# A nanobody against a Bradyrhizobium DUF2188 protein

The target was a DUF2188 domain-containing protein from Bradyrhizobium.

Target sequence: MGIAKYEIFGKDGAWRLRQDGKPENEYATKEAAIEAAIAAASIVLREGYDFTMTARPSETTTDAPTK

Starting nanobody, numbered sequentially along the chain: QVQLVESGGGLAKPGGSLRLSCVATGTIKYYIFKGWYRQAPGKDRELVAEIDVVGSIRYADSVKGRFTISRDDAKNAVYLQMSDLKSEDTAVYYCNIKSLKEVGDDFPTVDYWGQGTRVTVSS

The predicted pose of the binder on its target:
Amino acid sequence: MGIAKYEIFGKDGAWRLRQDGKPENEYATKEAAIEAAIAAASIVLREGYDFTMTARPSETTTDAPTK
Amino acid sequence: QVQLVESGGGLAKPGGSLRLSCVATGTIKYYIFKGWYRQAPGKDRELVAEIDVVGSIRYADSVKGRFTISRDDAKNAVYLQMSDLKSEDTAVYYCNIKSLKEVGDDFPTVDYWGQGTRVTVSS
């Protein structure tokens, strides 16, 4: 059994959740991305995989000048 | 610091009922599962019932139709209603909460366990 790795990154309005080997999904808030990761965790843990997740700090205003 | 406190165990006759309660002290922000495990003398610990954050429930085959898990997230609690008890249900029952814990940029999974509550079913 492998490890399911999830990464959360982005900023408000465009938070993304990435899983090994699966397309990214986009969420309006960091909490929504975390909730999606928790739902995924329940599935993969019941299937016998280990689960890990990291979240990068929100992109700053210097990194996201458009808003 | 999070602690889980089980209660409601004890002695029951076959066909009887007990209700187990588990209350967490402290805050568990990102739980994945709340559930109950049991360990009979001389056996490995086994899953009895678990419920995830969206309400999806799994039961061990041996307890389906007899036990019902429920939760009260406002009270940080999980419950196990045990009905139609059998001698085979005799065990120490453990509350478990599996969650994500935010540690800097990491969200490791963490298991919280209670100290156990004994259930004895005998004629």
């Amino acid at each position: 059994m492998g490890i399911a790795k999830y990464e959360i990154f982005g900023k408000d309005g465009a938070w993304r959740l990435r899983q090994d080997g699966k397309p990214e999904n986009e969420y309006a808030t960091k909490e929504a991305a975390i909730e999606a990761a928790i739902a995924a965790a329940s599935i993969v843990l019941r299937e016998g995989y280990d689960f890990t997740m990291t979240a990068r700090p929100s992109e700053t205003t210097t990194d996201a000048p458009t808003k | 610091q999070v602690q889980l406190v089980e209660s409601g165990g004890g002695l029951a006759k076959p066909g009887g009922s007990l209700r187990l309660s588990c209350v967490a002290t402290g805050t568990i922000k990102y739980y994945i599962f709340k559930g109950w495990y049991r360990q009979a003398p001389g056996k490995d610990r086994e899953l009895v019932a678990e419920i995830d954050v969206v309400g999806s429930i799994r039961y061990a085959d041996s307890v389906k139709g007899r036990f019902t898990i429920s939760r009260d997230d406002a009270k940080n609690a999980v419950y196990l209603q045990m009905s139609d008890l059998k001698s085979e249900d005799t065990a120490v029952y453990y509350c478990n909460i599996k969650s994500l814990k935010e540690v800097g940029d990491d969200f490791p999974t963490v298991d919280y366990w209670g100290q156990g509550t004994r259930v004895t079913v005998s004629s």

Every structure and binding outcome described here was computed, and none was measured.

## R58→E + D105→Y

In the binder's CDR2, R58 lay against target R46 despite their like charges, while D105 in CDR3 made a backbone hydrogen bond to target A55. Under these mutations, predicted affinity fell sharply, and the starting design remained the template, the best design so far. The candidate had no reliable pose, so the contacts could not explain why a seemingly complementary glutamate, paired with this tyrosine, fared poorly.

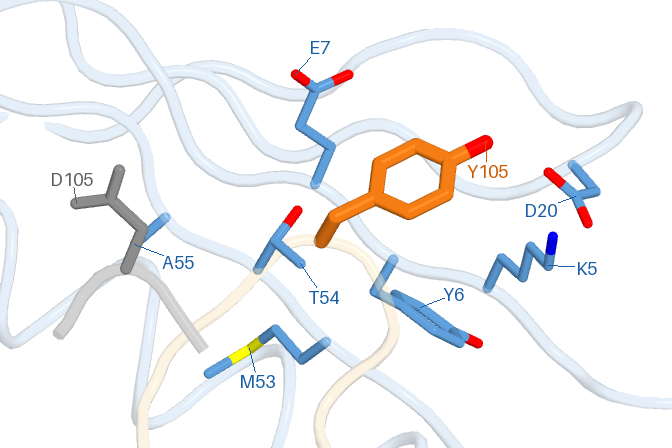
D105→Y is shown near target M53, T54 and A55, with the old side chain gray, the new one orange and target residues blue. Only one of the repeated predictions is pictured each time, with dashes for its possible hydrogen bonds; the text goes by what most predictions agree on, which may be fewer bonds.

## I32→L + I57→N

Binder I32 in CDR1 packed against A41, S42 and L45 of a target helix, and I57 grazed target R46. What happened to modelled binding was that it weakened, and the pair was dropped. The placement became uncertain. Leucine branches differently from isoleucine and may have fitted the helix less well, though the asparagine could also have contributed.

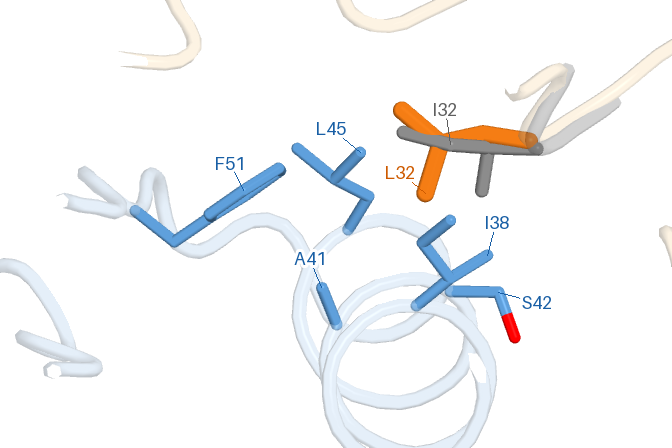
I32→L is shown with target I38, A41, S42, L45 and F51.

## S56→I + F107→G

Binder S56 hydrogen-bonded twice to target R46. F107 covered target I34, M53 and A55 and paired its backbone with M53. With both mutations made, predicted binding dropped steeply, and the template stood. No dependable complex emerged, plausibly because a hydrogen-bonding hydroxyl and a large hydrophobic surface disappeared together.

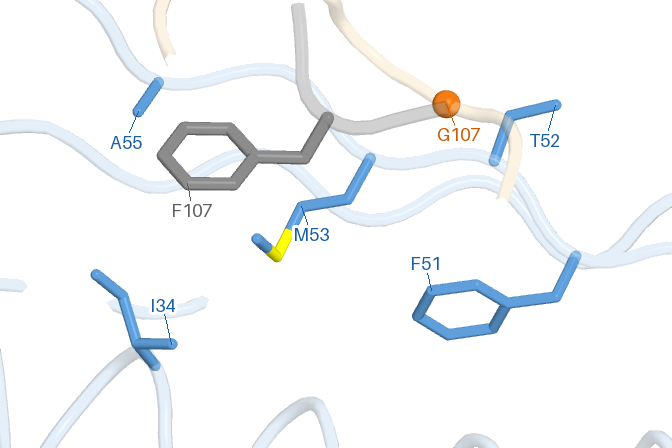
F107→G is shown with target I34, F51, M53 and A55.

## S99→A + D105→E + F107→L

Binder S99 had no steady contact, whereas D105 and F107 held the backbone of the target strand at A55 and M53. Applied to the template, this set was predicted to be highly detrimental and was discarded. The pose was unresolved. Leucine may have been too small to replace the ring, but its effect was not isolated.

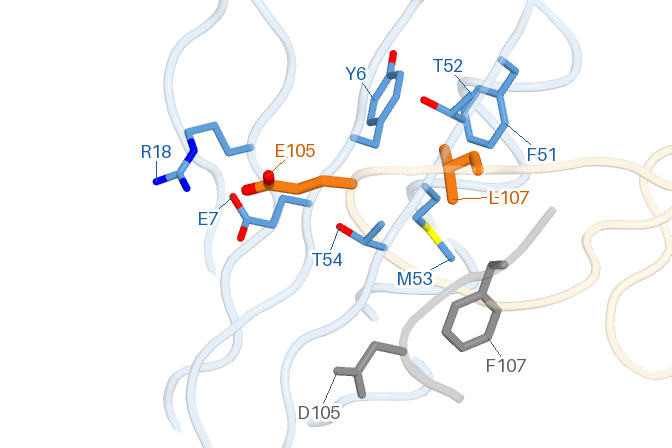
F107→L and D105→E are shown near target F51, T52, M53 and T54.

## Y30→R + F33→Y

Binder Y30 hydrogen-bonded to target E31 and rested on I34 and I38, while F33 lay over target S42, L45 and R46. Under this pair, computed affinity declined heavily, leaving the template unchanged. The model found no convincing arrangement. Adding a charge and a hydroxyl at two packing positions may have made them harder to bury.

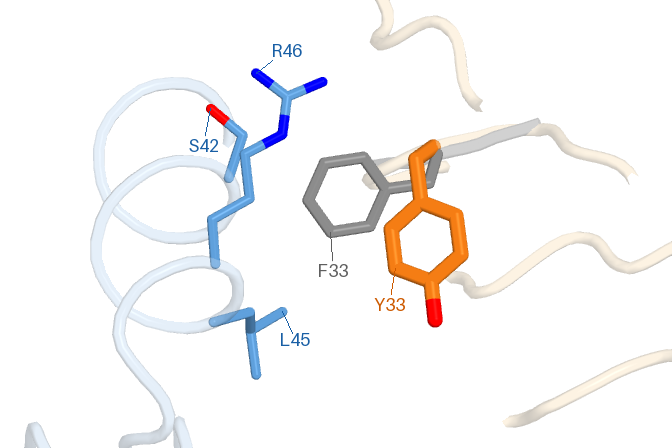
F33→Y is shown with target S42, L45 and R46.

## Y30→L + Y31→W

Binder Y30 spanned target E31, I34 and I38, and its neighbor Y31 only brushed I38. What happened to predicted binding was that it rose, and this candidate became the template. L30 kept only the I38 contact, W31 remained peripheral, and binder D52 gained packing against target R46. The hydrogen bond to E31 was apparently dispensable, though these contacts did not readily explain the gain.

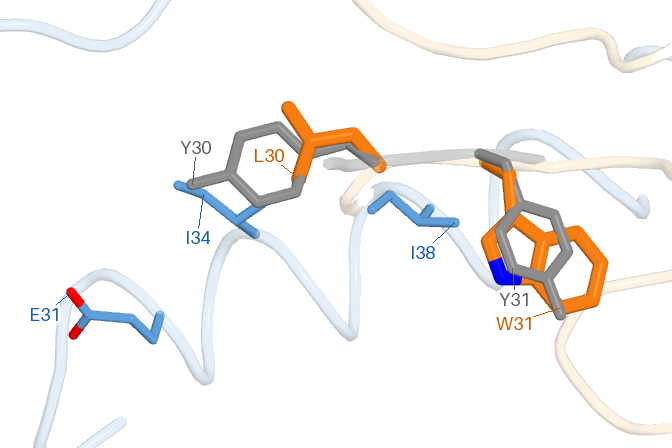
Y30→L and Y31→W are shown with target E31, I34 and I38.

## F33→M + S56→L

Binder F33 and S56 both met target R46, the first by packing and the second by hydrogen bonding. When these mutations were made, modelled binding weakened greatly, and neither was kept. No clear pose remained. Flexible methionine may have been a poor substitute for a flat ring, and leucine lacks serine's hydroxyl.

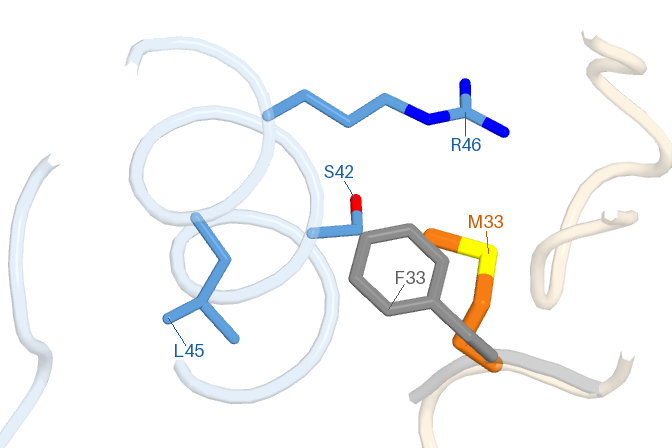
F33→M is shown with target S42, L45 and R46.

## I51→W + S56→W

Binder I51 lay at the fringe of target R46, to which S56 was hydrogen-bonded. Applied together, the tryptophans were predicted to be very harmful to binding and were rejected. The binder could not be placed with confidence. Two bulky rings may have crowded CDR2 or distorted its approach to the arginine.

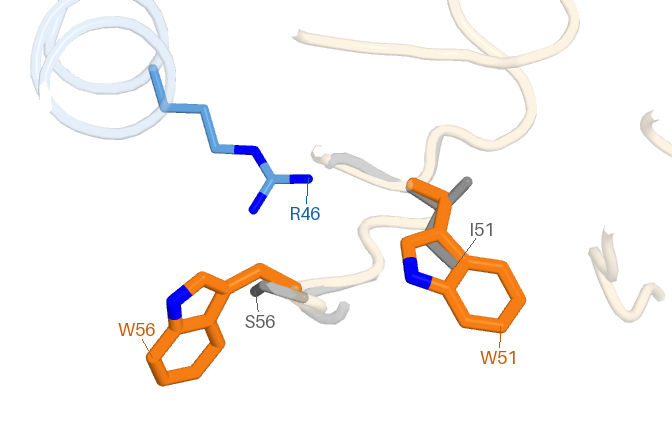
S56→W and I51→W are shown with target R46.

## L30→Q + I32→V + R58→T

Binder L30 touched target I38, I32 packed along the helix from I38 to L45, and R58 leaned on target R46. Under the three mutations, expected affinity fell a long way, and the template was retained. The resulting pose was doubtful. Each change reduced size or hydrophobicity, so a cumulative loss of packing was plausible.

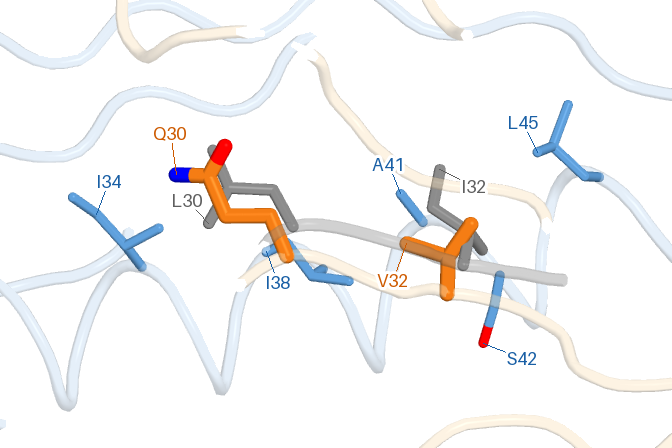
I32→V and L30→Q are shown with target I34, I38, A41, S42 and L45.

## D52→S + D106→W + T109→K

Binder D52 packed on target S42 and R46 and formed a salt bridge with the latter. D106 skimmed target M53 and T54, and T109 had no stable partner. What happened to computed binding was that it dropped markedly, and the set was abandoned. Without a trustworthy pose, the removed salt bridge could not be separated from the bulk and charge added to CDR3.

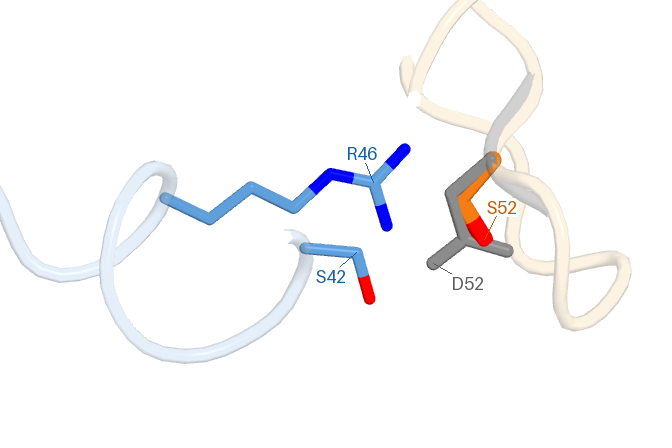
D52→S is shown with target S42 and R46.

## S56→G + F107→L

Binder S56 bonded to target R46, and F107 bridged target I34 and the strand at M53 and A55. With these replacements, predicted binding was much weaker, so the template stayed. No firm placement was found. Both positions had now accompanied losses with several substitutes, suggesting that the hydroxyl, the ring or both mattered.

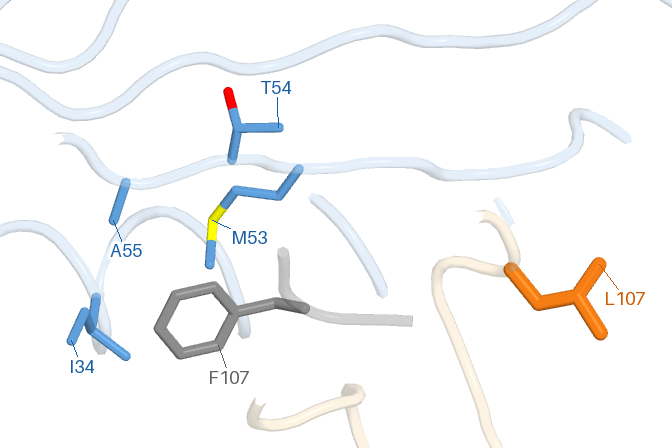
F107→L is shown with target I34, M53, T54 and A55.

## L100→R + D106→A

Binder L100 nestled against target F51 and M53, while D106 made only glancing contact with that strand. Applied to the template, the pair was predicted to be strongly unfavorable and was not adopted. The complex was poorly defined, perhaps because arginine brought a charge into a hydrophobic patch.

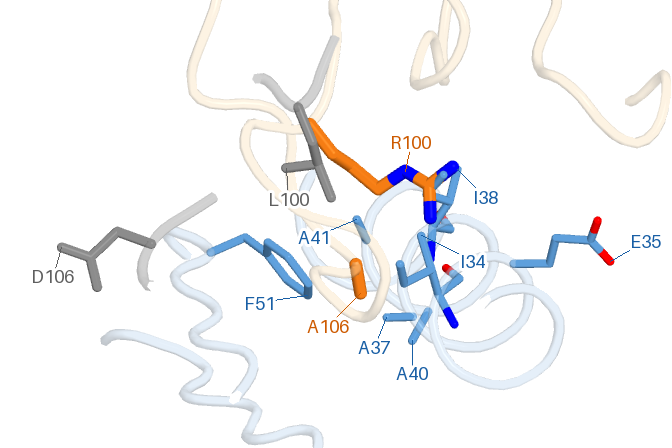
D106→A and L100→R are shown near target I34, I38, A41 and F51.

## F33→W + I57→S

Binder F33 sat on target S42, L45 and R46, and I57 scarcely reached R46. Under these mutations, modelled affinity decreased sharply, and the template held. The pose was unreliable. As with tyrosine and methionine, the result suggested a site closely fitted to phenylalanine, although each substitute had come with a second mutation.

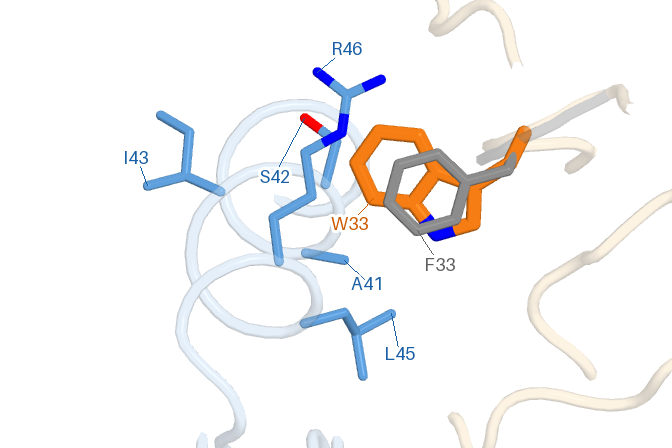
F33→W is shown with target A41, S42, L45 and R46.

## D52→G + L100→D + D106→S

Binder D52 was salt-bridged to target R46, L100 packed on target F51 and M53, and D106 lay at the strand's margin. What happened to predicted binding was that it fell steeply, and all three were discarded. No credible pose resulted. Aspartate, like arginine before it, would be costly to bury at position 100, which offered one likely explanation.

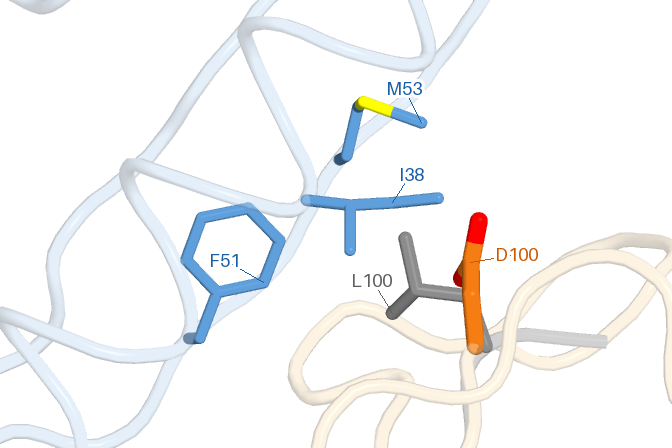
L100→D is shown with target I38, F51 and M53.

## F33→L + D105→Y

Binder F33 covered target S42, L45 and R46, and D105 paired its backbone with target A55. Once both were replaced, computed binding was far weaker, and the template was kept. The binding geometry was uncertain. Leucine may have covered the helix too sparsely, but D105→Y had also appeared in an earlier loss.

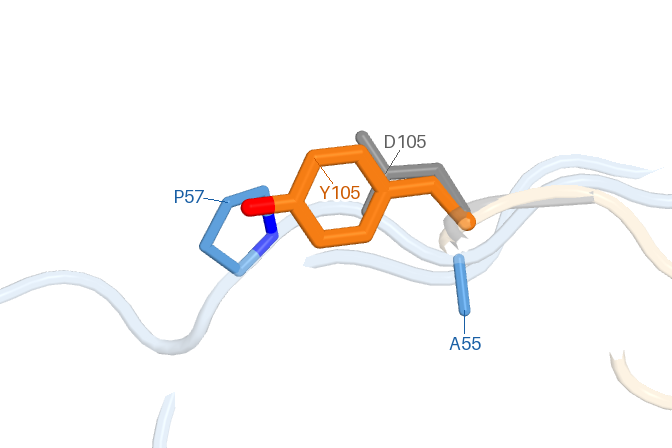
D105→Y is shown with target A55 and P57.

## L30→Y + D52→S

Binder L30 packed on target I38, while D52 contacted target S42 and was salt-bridged to R46. Applied to the template, these mutations were predicted to benefit binding, and both were carried forward. The restored Y30 reached target I34 as well as I38, S52 barely met S42 and R46, and binder V54 gained contact with target A39. Broader helix packing may have outweighed the lost salt bridge, which was evidently not essential.

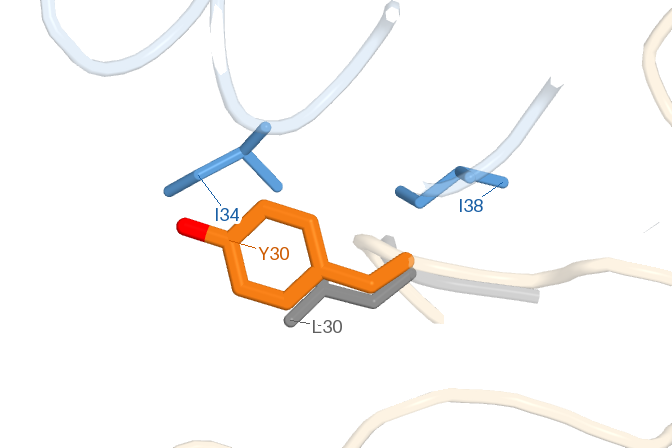
L30→Y is shown with target I34 and I38.

## D105→E + P108→Y + T109→R

Binder D105 made its backbone bond to target A55, P108 had no steady contact, and T109 just reached target F51. Under this set, predicted affinity increased, and the candidate became the template.

E105 kept the backbone bond and packed on target A55, R56 and P57. R109 formed a salt bridge with target D50 and lay against F51, while Y108 found no steady partner. Elsewhere, binder E102 gained a salt bridge to target K30, F107 added target T54, and I32 exchanged target A41 for F51. The longer side chains probably extended the grip at both ends of the strand, though no single mutation could be credited.

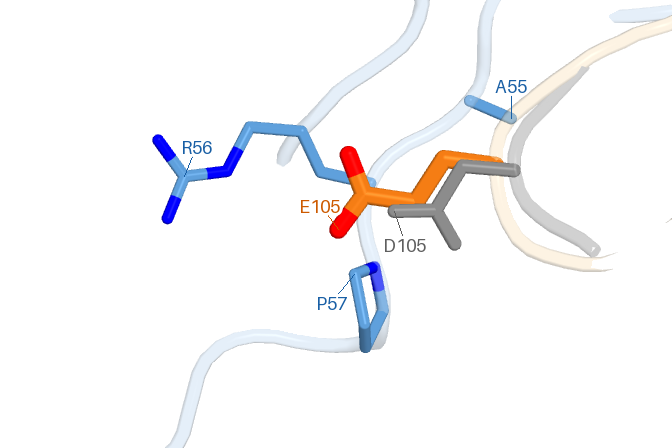
D105→E is shown with target A55, R56 and P57.

## K29→W + I32→L + G104→Q

Binder I32 packed among target I38, S42, L45 and F51, whereas K29 and G104 only grazed target E31 and A55, respectively. What happened to modelled binding was that it declined greatly, and the template was retained. No secure pose was obtained. Leucine may again have fitted poorly, and replacing glycine could have restricted the CDR3 backbone.

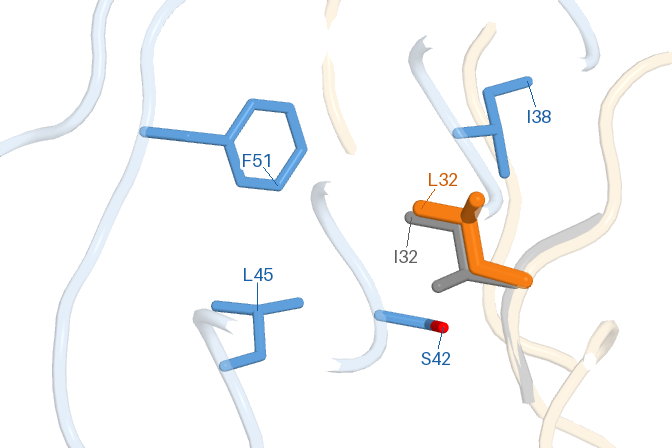
I32→L is shown with target I38, S42, L45 and F51.

## What the target wants from a binder

The best design combined Y31→W, D52→S, D105→E, P108→Y and T109→R. It was predicted to bind far better than the starting nanobody, with a confidently modelled interface.

Final sequence: QVQLVESGGGLAKPGGSLRLSCVATGTIKYWIFKGWYRQAPGKDRELVAEISVVGSIRYADSVKGRFTISRDDAKNAVYLQMSDLKSEDTAVYYCNIKSLKEVGEDFYRVDYWGQGTRVTVSS

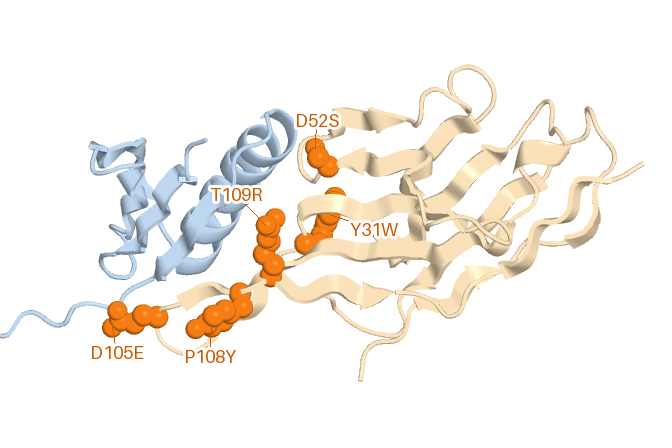
The final complex is shown with the target pale blue, the binder pale orange and the side chains that differ from the start as orange spheres.

The predictions favored hydrophobic coverage of the target helix from I34 to L45 by binder Y30, I32, F33, V53 and V54. Position 30 accepted leucine as well as tyrosine, but every candidate altering I32 or F33 lost ground. Around target R46, they favored keeping the binder's E50 salt bridge, the small hydrogen-bonding S56 and the packing of R58, while serine could replace D52.

Along the target strand, the favored CDR3 placed hydrophobic L100 on F51 and M53, aromatic F107 between the strand and I34, and backbone hydrogen bonds on M53 and A55. Long charged side chains suited the edges, with binder R109 at target D50, E102 at target K30 and E105 packing toward target P57.

The predictions argued against charge at binder position 100, smaller side chains at 107, polar ones such as arginine or glutamine at 30, and loss of the hydroxyl at 56. These preferences remained inferences, since mutations always came in groups, and both D52→S and D105→E appeared in losing as well as winning candidates.